How can one binder satisfy a surface that mixes acidic, basic and greasy side chains with the exposed backbone of a strand? That is the problem posed by this site on an acylphosphatase from Bacteroidota, where a helix runs beside the edge of a sheet. Polar groups that give up water need new partners, while nonpolar ones need a close fit.

The target sequence: MAQRSVHIIVTGRVQGVGYRWFVTQKAADYKITGWVRNLPDQNIEIVAHGTKPDMEVFIDWVKIGPTRARVLSVSVSDFVTESIPDSFSVR

The starting binder, a nanobody of 121 residues: EVQLVESGGGTVQPGGSLRLSCEVSGTGFTISAGGWDRQAPGKQRELVATITNRGSTKYADSVKGRFAISRDKDKNTVYLEMNNLKPEDTAVYYCDVIIKYANKDTYDRSWGQGTQVTVSS

In silico complex, binder last:
């Protein structure tokens, strides 16, 4: 299965609404490794690694977010890396 | 940029049905997720339903089992079928789509102007 690594910025009402917990649950569901963190500008940053099919489903859930979130915009950028972590964490 | 045109609102008795439509037009875009929000008088806007490009759906608890969201990719149209309507469903309903423009690197959310649904008792 082809591997994919992405850098994601999520904009909107996305902090303080359970967003990072939501992302960790979806990462576990779809075998995504990497991390999620709050940014100082109130956005969310995600670095994610996984197979191409799993990544597509994971990104769909990132665009929706948990019930309390209001996602306005999602930026997804692919990148190449030699270092792929074996877990998904909150930073 | 896209244009969103909602239709299908109106007045209905409790227990009745309505079907909302949201036609999205423009050039150089795809709909990544379709959806509907609503805002009742004196209340905050709330998400009613969402459907992704792959057909995954999410509903507010208050409408589960009564409302169904669907889309027609060929017509760039998102539908909300509302059944067994109750007075508490009275609100302005807004088309709520996530758009990917061919010339942008982001998925952007856009809302329509809204259509009134009134359930009179």
């Amino acid at each position: 299965m082809a591997q994919r690594s992405v850098h994601i910025i999520v904009t909107g009402r996305v902090q303080g609404v359970g967003y990072r917990w939501f992302v960790t649950q979806k990462a576990a569901d779809y075998k995504i490794t990497g991390w999620v963190r709050n940014l100082p500008d109130q956005n969310i940053e995600i670095v994610a690694h996984g197979t191409k099919p799993d990544m597509e489903v994971f990104i769909d859930w990132v665009k929706i977010g948990p019930t309390r979130a209001r996602v306005l915009s999602v930026s997804v950028s692919d990148f190449v890396t030699e270092s792929i972590p074996d877990s998904f964490s909150v930073r | 940029e896209v244009q969103l045109v909602e239709s299908g609102g109106g007045t209905v008795q409790p227990g009745g049905s309505l079907r909302l439509s949201c036609e999205v037009s423009g050039t150089g875009f795809t709909i990544s997720a379709g959806g509907w929000d609503r805002q009742a008088p004196g209340k905050q806007r709330e998400l009613v339903a969402t459907i992704t490009n792959r057909g995954s759906t999410k509903y507010a608890d208050s409408v589960k089992g009564r409302f169904a969201i669907s889309r027609d990719k060929d017509k760039n149209t998102v539908y909300l079928e509302m059944n067994n309507l109750k007075p508490e469903d009275t609100a302005v309903y807004y088309c709520d789509v996530i758009i990917k423009y061919a010339n942008k690197d982001t998925y952007d959310r856009s809302w329509g102007q809204g259509t009134q649904v009134t359930v009179s008792s």

Every structure and every change in binding here comes from computation, not measurement. Residues are numbered sequentially along each chain, without an antibody scheme. Each step makes substitutions in the best binder so far, called the template.

In the starting model, the binder's CDR1 and CDR2 loops face the helix. CDR3 pairs with the target's strand, and framework D37 forms a salt bridge with target R70.

## Step 1: Two bases in CDR2

How does R54P/K58I affect predicted binding? Negatively. In the template, R54 forms a salt bridge with target E56, and K58 hydrogen-bonds to the backbone of target G65. Neither new side chain can do those jobs, which may explain the loss, though the variant cannot be placed reliably.

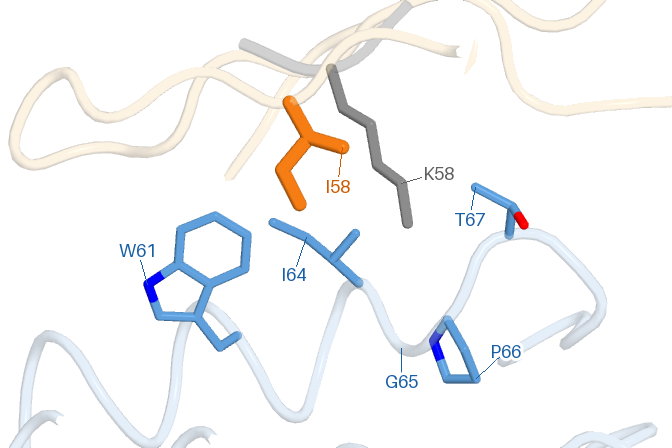
K58I near target W61, I64 and G65, with the old side chain gray, the new one orange and target residues blue. Dashes in these pictures mark polar contacts in a single prediction; the text goes by what most predictions agree on, which may be fewer bonds.

## Step 2: Polar groups in CDR3

Would you agree that I98Q/Y107D makes a better binder? The prediction disagrees: it binds worse. Binder I98 and Y107 both rest against target K63, with Y107 also covering target V74 and V76. Lysine has a long hydrocarbon stem, so lost packing is plausible, but the new arrangement is uncertain.

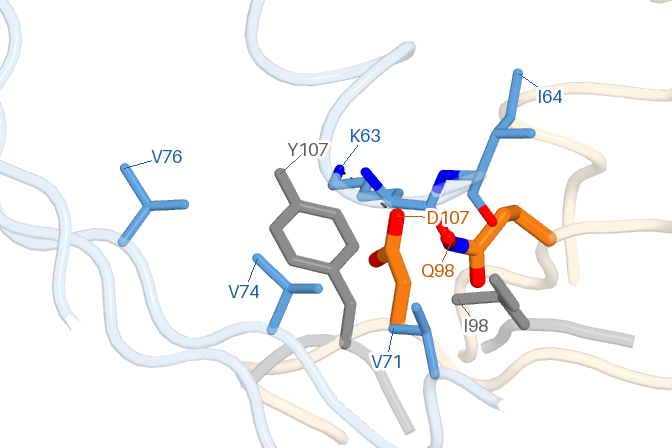
I98Q/Y107D with target K63, I64, V74 and V76.

## Step 3: Along the strand

Does Y107H/R109Y bind more tightly than the template? No, predicted binding is weaker. Binder Y107 and R109 pair their backbones with target V74 and L72, respectively. Such bonds can survive a change of side chain, yet no dependable complex emerges, suggesting that the side chains help hold the pairing.

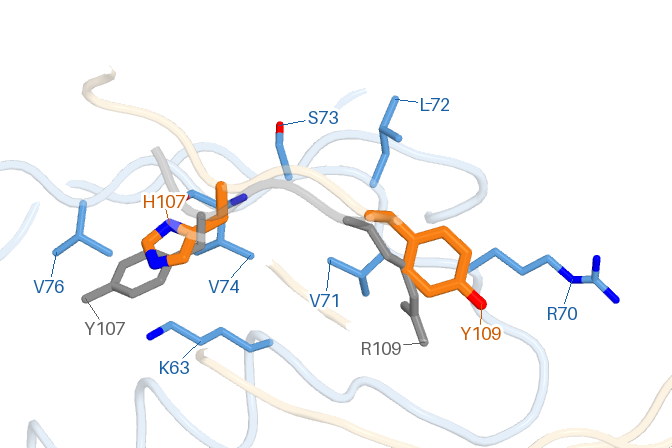
Y107H/R109Y beside target K63, L72 and V74.

## Step 4: Two new charges

What does S32D/Y107K do to computed binding? It weakens it. Binder S32 hydrogen-bonds to target K63, and Y107 lies against the same lysine. Aspartate might attract that charge while a second lysine might repel it, but without a trustworthy structure we cannot tell.

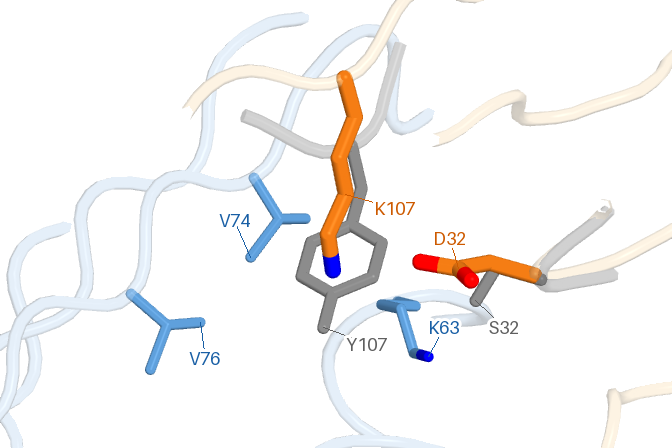
S32D/Y107K laid onto the template's pose, with target K63, V74 and V76.

## Step 5: Position 105

Suppose we claim that D105Y improves the binder: do you agree? The two designs are predicted to be about equal. Aspartate and tyrosine alike only graze target V74, S75 and V76, so the ring apparently finds little to bury. The starting design remains the template.

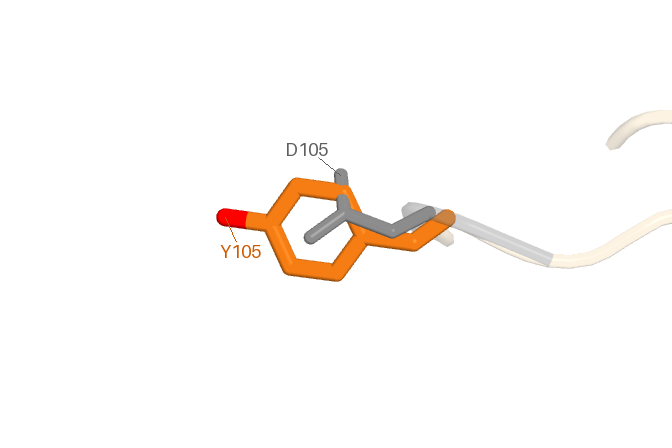
D105Y, with no target residue near enough to be drawn.

## Step 6: Two aliphatic side chains

Does A33L/D108I hold the target more tightly? Yes, predicted binding improves. Binder A33 has no lasting contact, whereas L33 reaches target I64, which binder T50 stops touching. Meanwhile, I108 gives up the aspartate's hydrogen bond to target S73 and only brushes the strand. New nonpolar packing may outweigh those losses, though neither substitution is tested alone. Both enter the template.

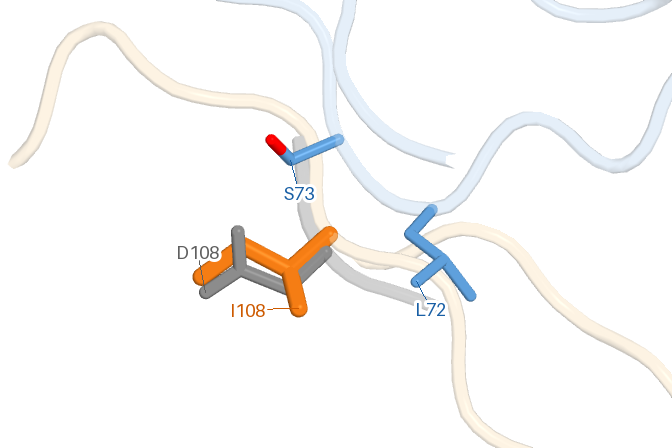
D108I beside target L72 and S73.

## Step 7: Positions 58 and 109

How is modelled binding affected by K58L/R109T? Negatively. Binder L58 gains packing against target W61, and T109 keeps the hydrogen bonds to the backbone of target V71 and L72. However, the arginine's packing on target L72 disappears, as does that of binder Y107 on target V74. Backbone pairing alone may not be enough.

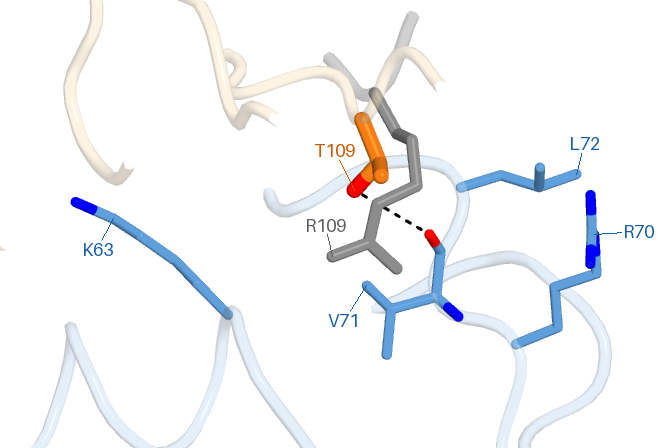
R109T with target R70, V71 and L72.

## Step 8: Glycine and tryptophan

N103G/Y107W is a better binder: true or false? False by prediction, since it binds worse. Binder position 103 makes no steady contact either way. W107 keeps its backbone bond to target V74 but no longer packs against it, while binder T106 gains a hydrogen bond to target S75. A poorer ring fit or a floppier loop could be responsible.

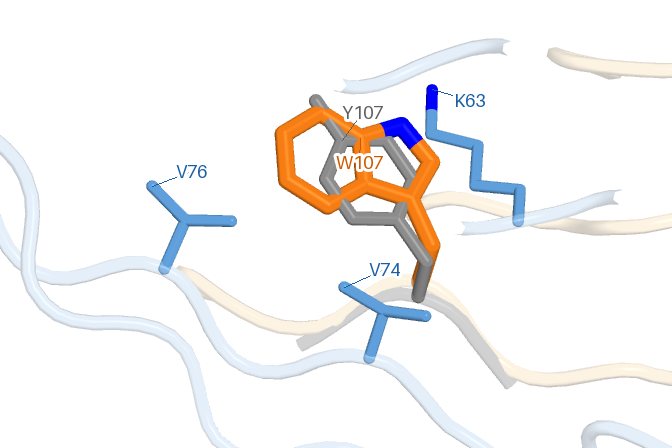
Y107W with target K63, V74 and V76.

## Step 9: Positions 33 and 109

Is binding tighter with L33N/R109K? No, it is predicted to be far weaker, with no convincing placement on the target. Asparagine puts a polar amide where binder L33 meets target I64. Lysine keeps the charge of binder R109 but lacks its broad, flat end, so the fit along target V71 and L72 may suffer too.

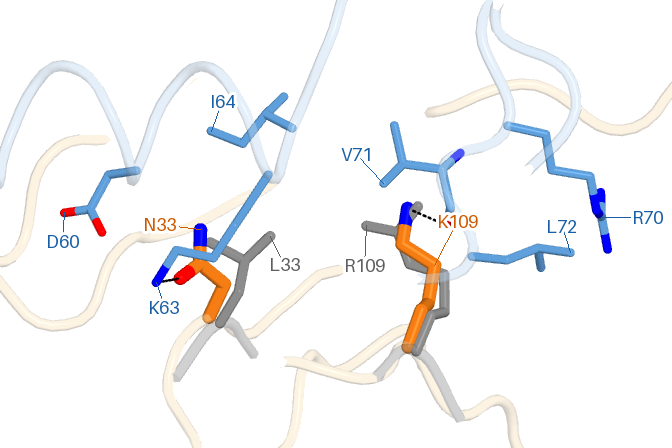
L33N/R109K with target I64, V71 and L72.

## Step 10: One hydroxyl

What happens to predicted binding with S32A? It falls. Alanine lacks the hydroxyl that hydrogen-bonds to target K63, and it hardly reaches that residue. Because this substitution comes alone, we can reasonably infer that the bond helps this template.

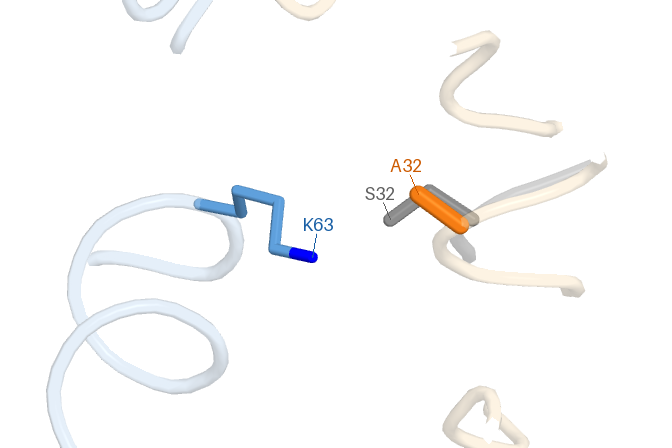
S32A beside target K63.

## Step 11: Facing the helix

Would you accept that L33Y/R54I is an improvement? The prediction says it binds far worse. In this template, R54 forms salt bridges with target E56 and D60, and L33 sits against target I64. Isoleucine cannot pair with acids and tyrosine may crowd the helix, but the complex is too uncertain to confirm either idea.

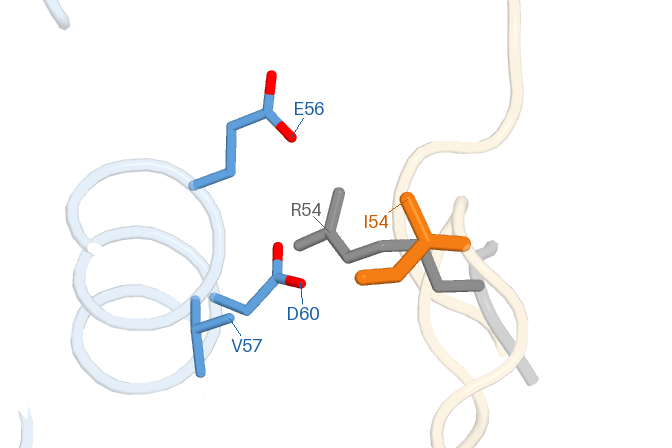
R54I with target E56, V57 and D60.

## Step 12: Phenylalanine and proline

Does Y107F/R109P grip the target more firmly? No, computed binding is far weaker, and no reliable pose is found. Proline has no backbone NH, so it probably disrupts the pairing of binder position 109 with target L72. Phenylalanine removes only a hydroxyl from the ring beside target K63, and its share is unknown.

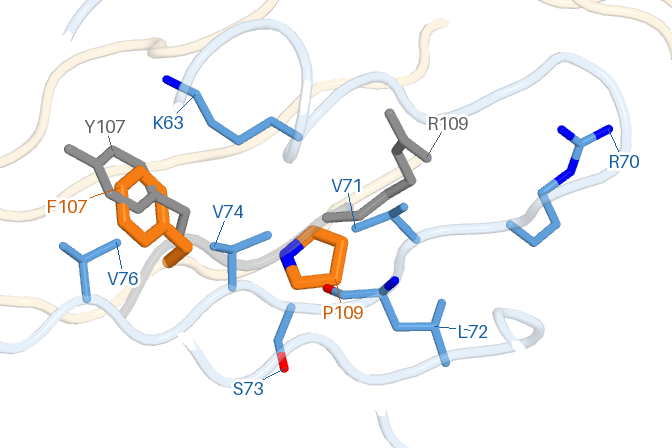
Y107F/R109P laid onto the template's pose, with target K63, L72 and V74.

## Step 13: Position 56

How does S56I affect predicted binding? Positively, and by a lot. Binder S56 has no stable contact, but I56 packs against target D60 and W61. Its neighbours engage as well: binder L33 meets target K63, binder T50 returns to target I64, and binder T52 hydrogen-bonds to target D60. The branched side chain seems to fill a gap and seat the binder against the helix. S56I joins the template.

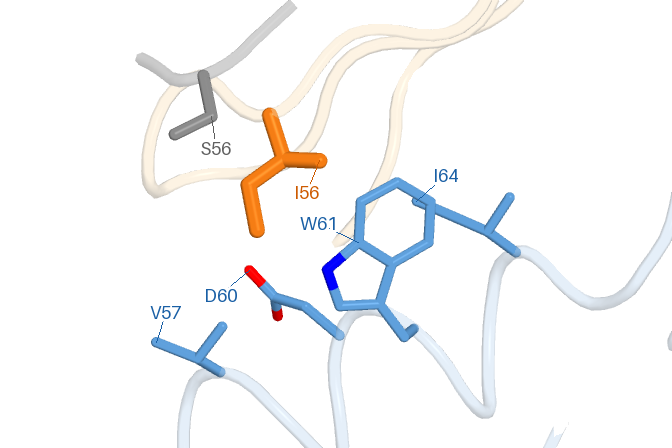
S56I with target V57, D60, W61 and I64.

## Step 14: A larger ring

Y107W by itself beats the new template: agree or disagree? Disagree, as it is predicted to bind worse. Tryptophan retains packing on target K63 and V76 and the backbone bond to target V74, but again loses packing on that valine. Tyrosine appears to fit better in this setting.

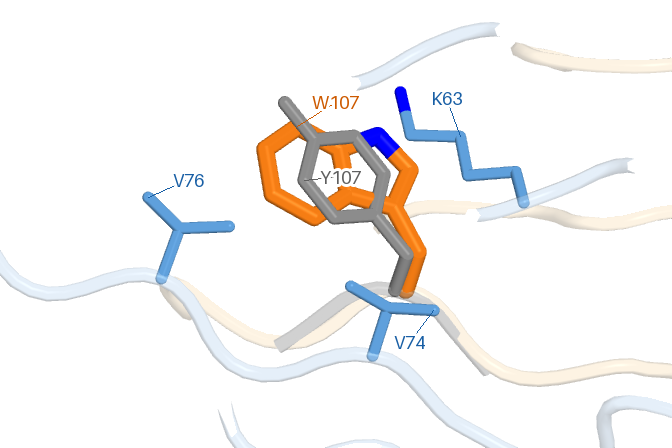
Y107W beside target K63, V74 and V76.

## Step 15: Positions 58 and 107

Does K58L/Y107W bind more tightly than the template? No, modelled binding is weaker. Binder K58 here hydrogen-bonds to target T67 and the backbone of target G65, whereas L58 merely skims target I64. Binder W107 loses packing on both target valines, and binder T52 lets go of target D60 and I64. Since Y107W alone already costs something, leucine's share is unclear.

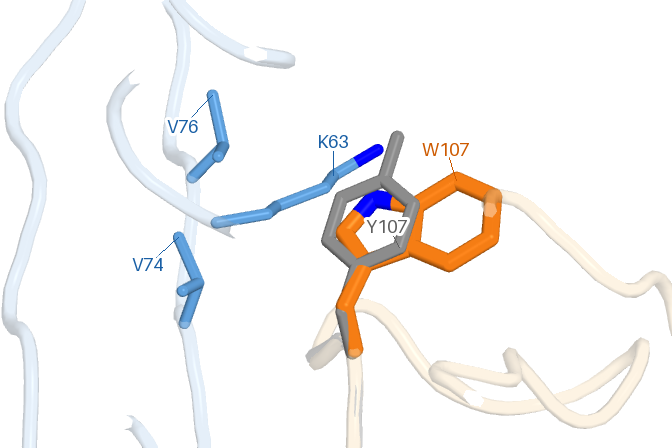
Y107W near target K63, V74 and V76.

## Step 16: Moving an aspartate

How is predicted binding changed by D105V/Y107D? It isn't, really. Binder positions 105 and 107 keep their backbone bonds to target V76 and V74. D107 trades ring packing for a salt bridge with target K63, which loses its hydrogen bond to binder S32, while binder T106 gains contact with target S75. Gains and losses seem to cancel, and the template stands.

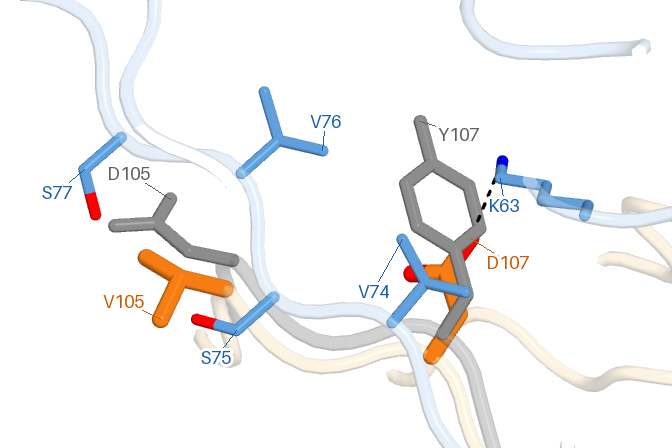
D105V/Y107D with target K63, V74, S75 and V76.

## Step 17: Positions 96 and 109

Would you call D96L/R109W the better binder? It is predicted to be far worse. Leucine cannot keep the salt bridge from binder D96 to target R70, and tryptophan puts a rigid double ring where binder R109 follows target V71 and L72. With no credible structure for the variant, either could be at fault.

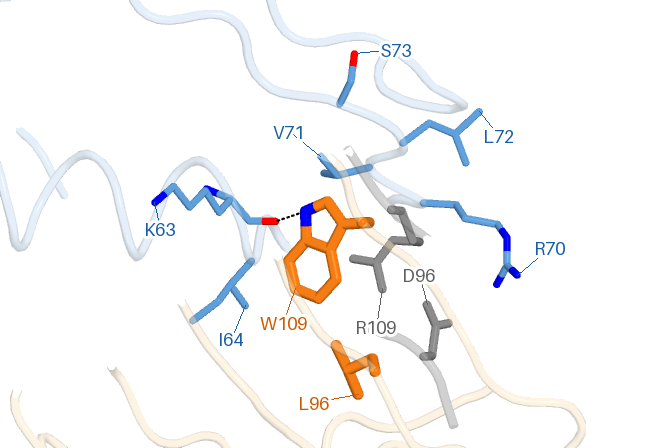
D96L/R109W with target R70, V71 and L72.

## Step 18: Positions 96 and 108

Does D96S/I108L bind more tightly? No, computed binding is essentially unchanged, so the template stays. Binder L108, like isoleucine, scarcely meets target L72 and S73. Binder S96 loses the salt bridge to target R70, but that arginine gains packing from binder W111 and is no longer close to the like charge of binder R109. The bridge looks dispensable here, which casts some suspicion on R109W in the previous step.

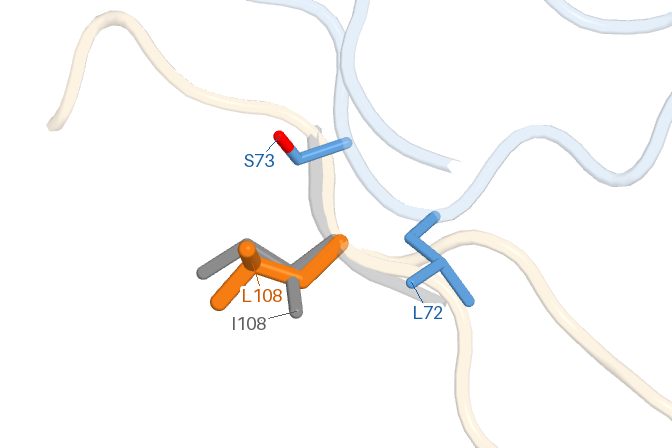
I108L beside target L72 and S73.

## Step 19: Methionine and tryptophan

How does G34M/Y107W affect predicted binding? Positively. Binder position 34 has no steady target contact before or after, and W107 keeps its backbone bond but loses packing on target V74 and V76. Elsewhere, binder R45 gains a backbone hydrogen bond to target R13 and packing on target R70, and binder S32 settles against target K63. Binder L33 leaves target I64, and binder K58 loses its bond to target G65.

Because Y107W alone does worse on this same template, the gain points to G34M, at least alongside tryptophan. Direct contacts do not explain it, though methionine may reshape the binder from within. Both substitutions are kept.

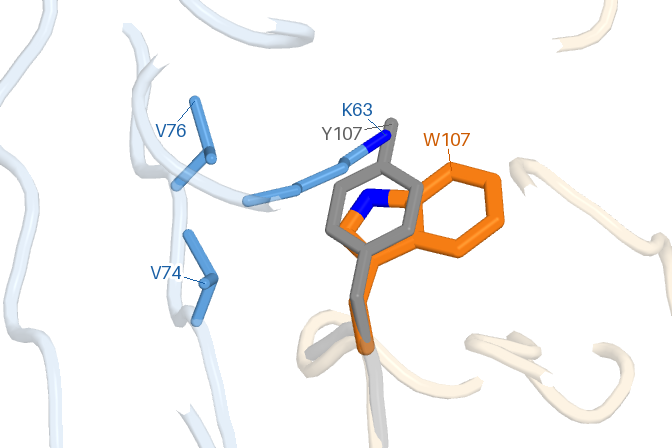
Y107W with target K63, V74 and V76.

## What does this target want?

The best design carries A33L/G34M/S56I/Y107W/D108I. It is predicted to bind far better than the start, with a confidently modelled interface.

Its sequence: EVQLVESGGGTVQPGGSLRLSCEVSGTGFTISLMGWDRQAPGKQRELVATITNRGITKYADSVKGRFAISRDKDKNTVYLEMNNLKPEDTAVYYCDVIIKYANKDTWIRSWGQGTQVTVSS

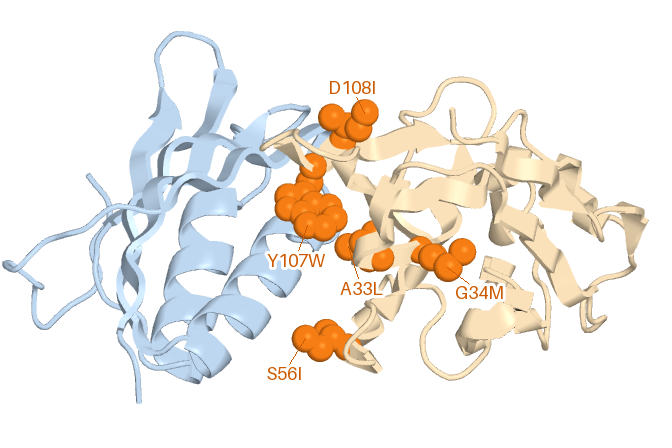
The final complex, with the target pale blue, the binder pale orange and side chains that differ from the start as orange spheres.

Along the helix, the predictions favor aliphatic packing bordered by polar partners. The clearest case is isoleucine at binder position 56, against target D60 and W61, while leucine at 33 has support only from paired substitutions. Around them, binder R54 pairs with target E56 and D60, and the hydroxyls of binder S32 and T52 serve target K63 and D60, respectively.

Along the strand, they favor backbone pairing from binder positions 107 and 109 to target V74 and L72, with binder D37 countering target R70 nearby. Arginine is the safest choice at 109. Position 107 depends on its company: tyrosine beats tryptophan as a lone change, tryptophan succeeds with M34, and aspartate is tolerated with V105.

The predictions argue against proline in the paired strand and against removing the hydroxyl of binder S32. Every variant replacing binder L33, R54, K58 or R109 also fares worse, although each carries a second substitution. The favored approach is to preserve those partners and add nonpolar bulk where a small side chain falls short of the helix.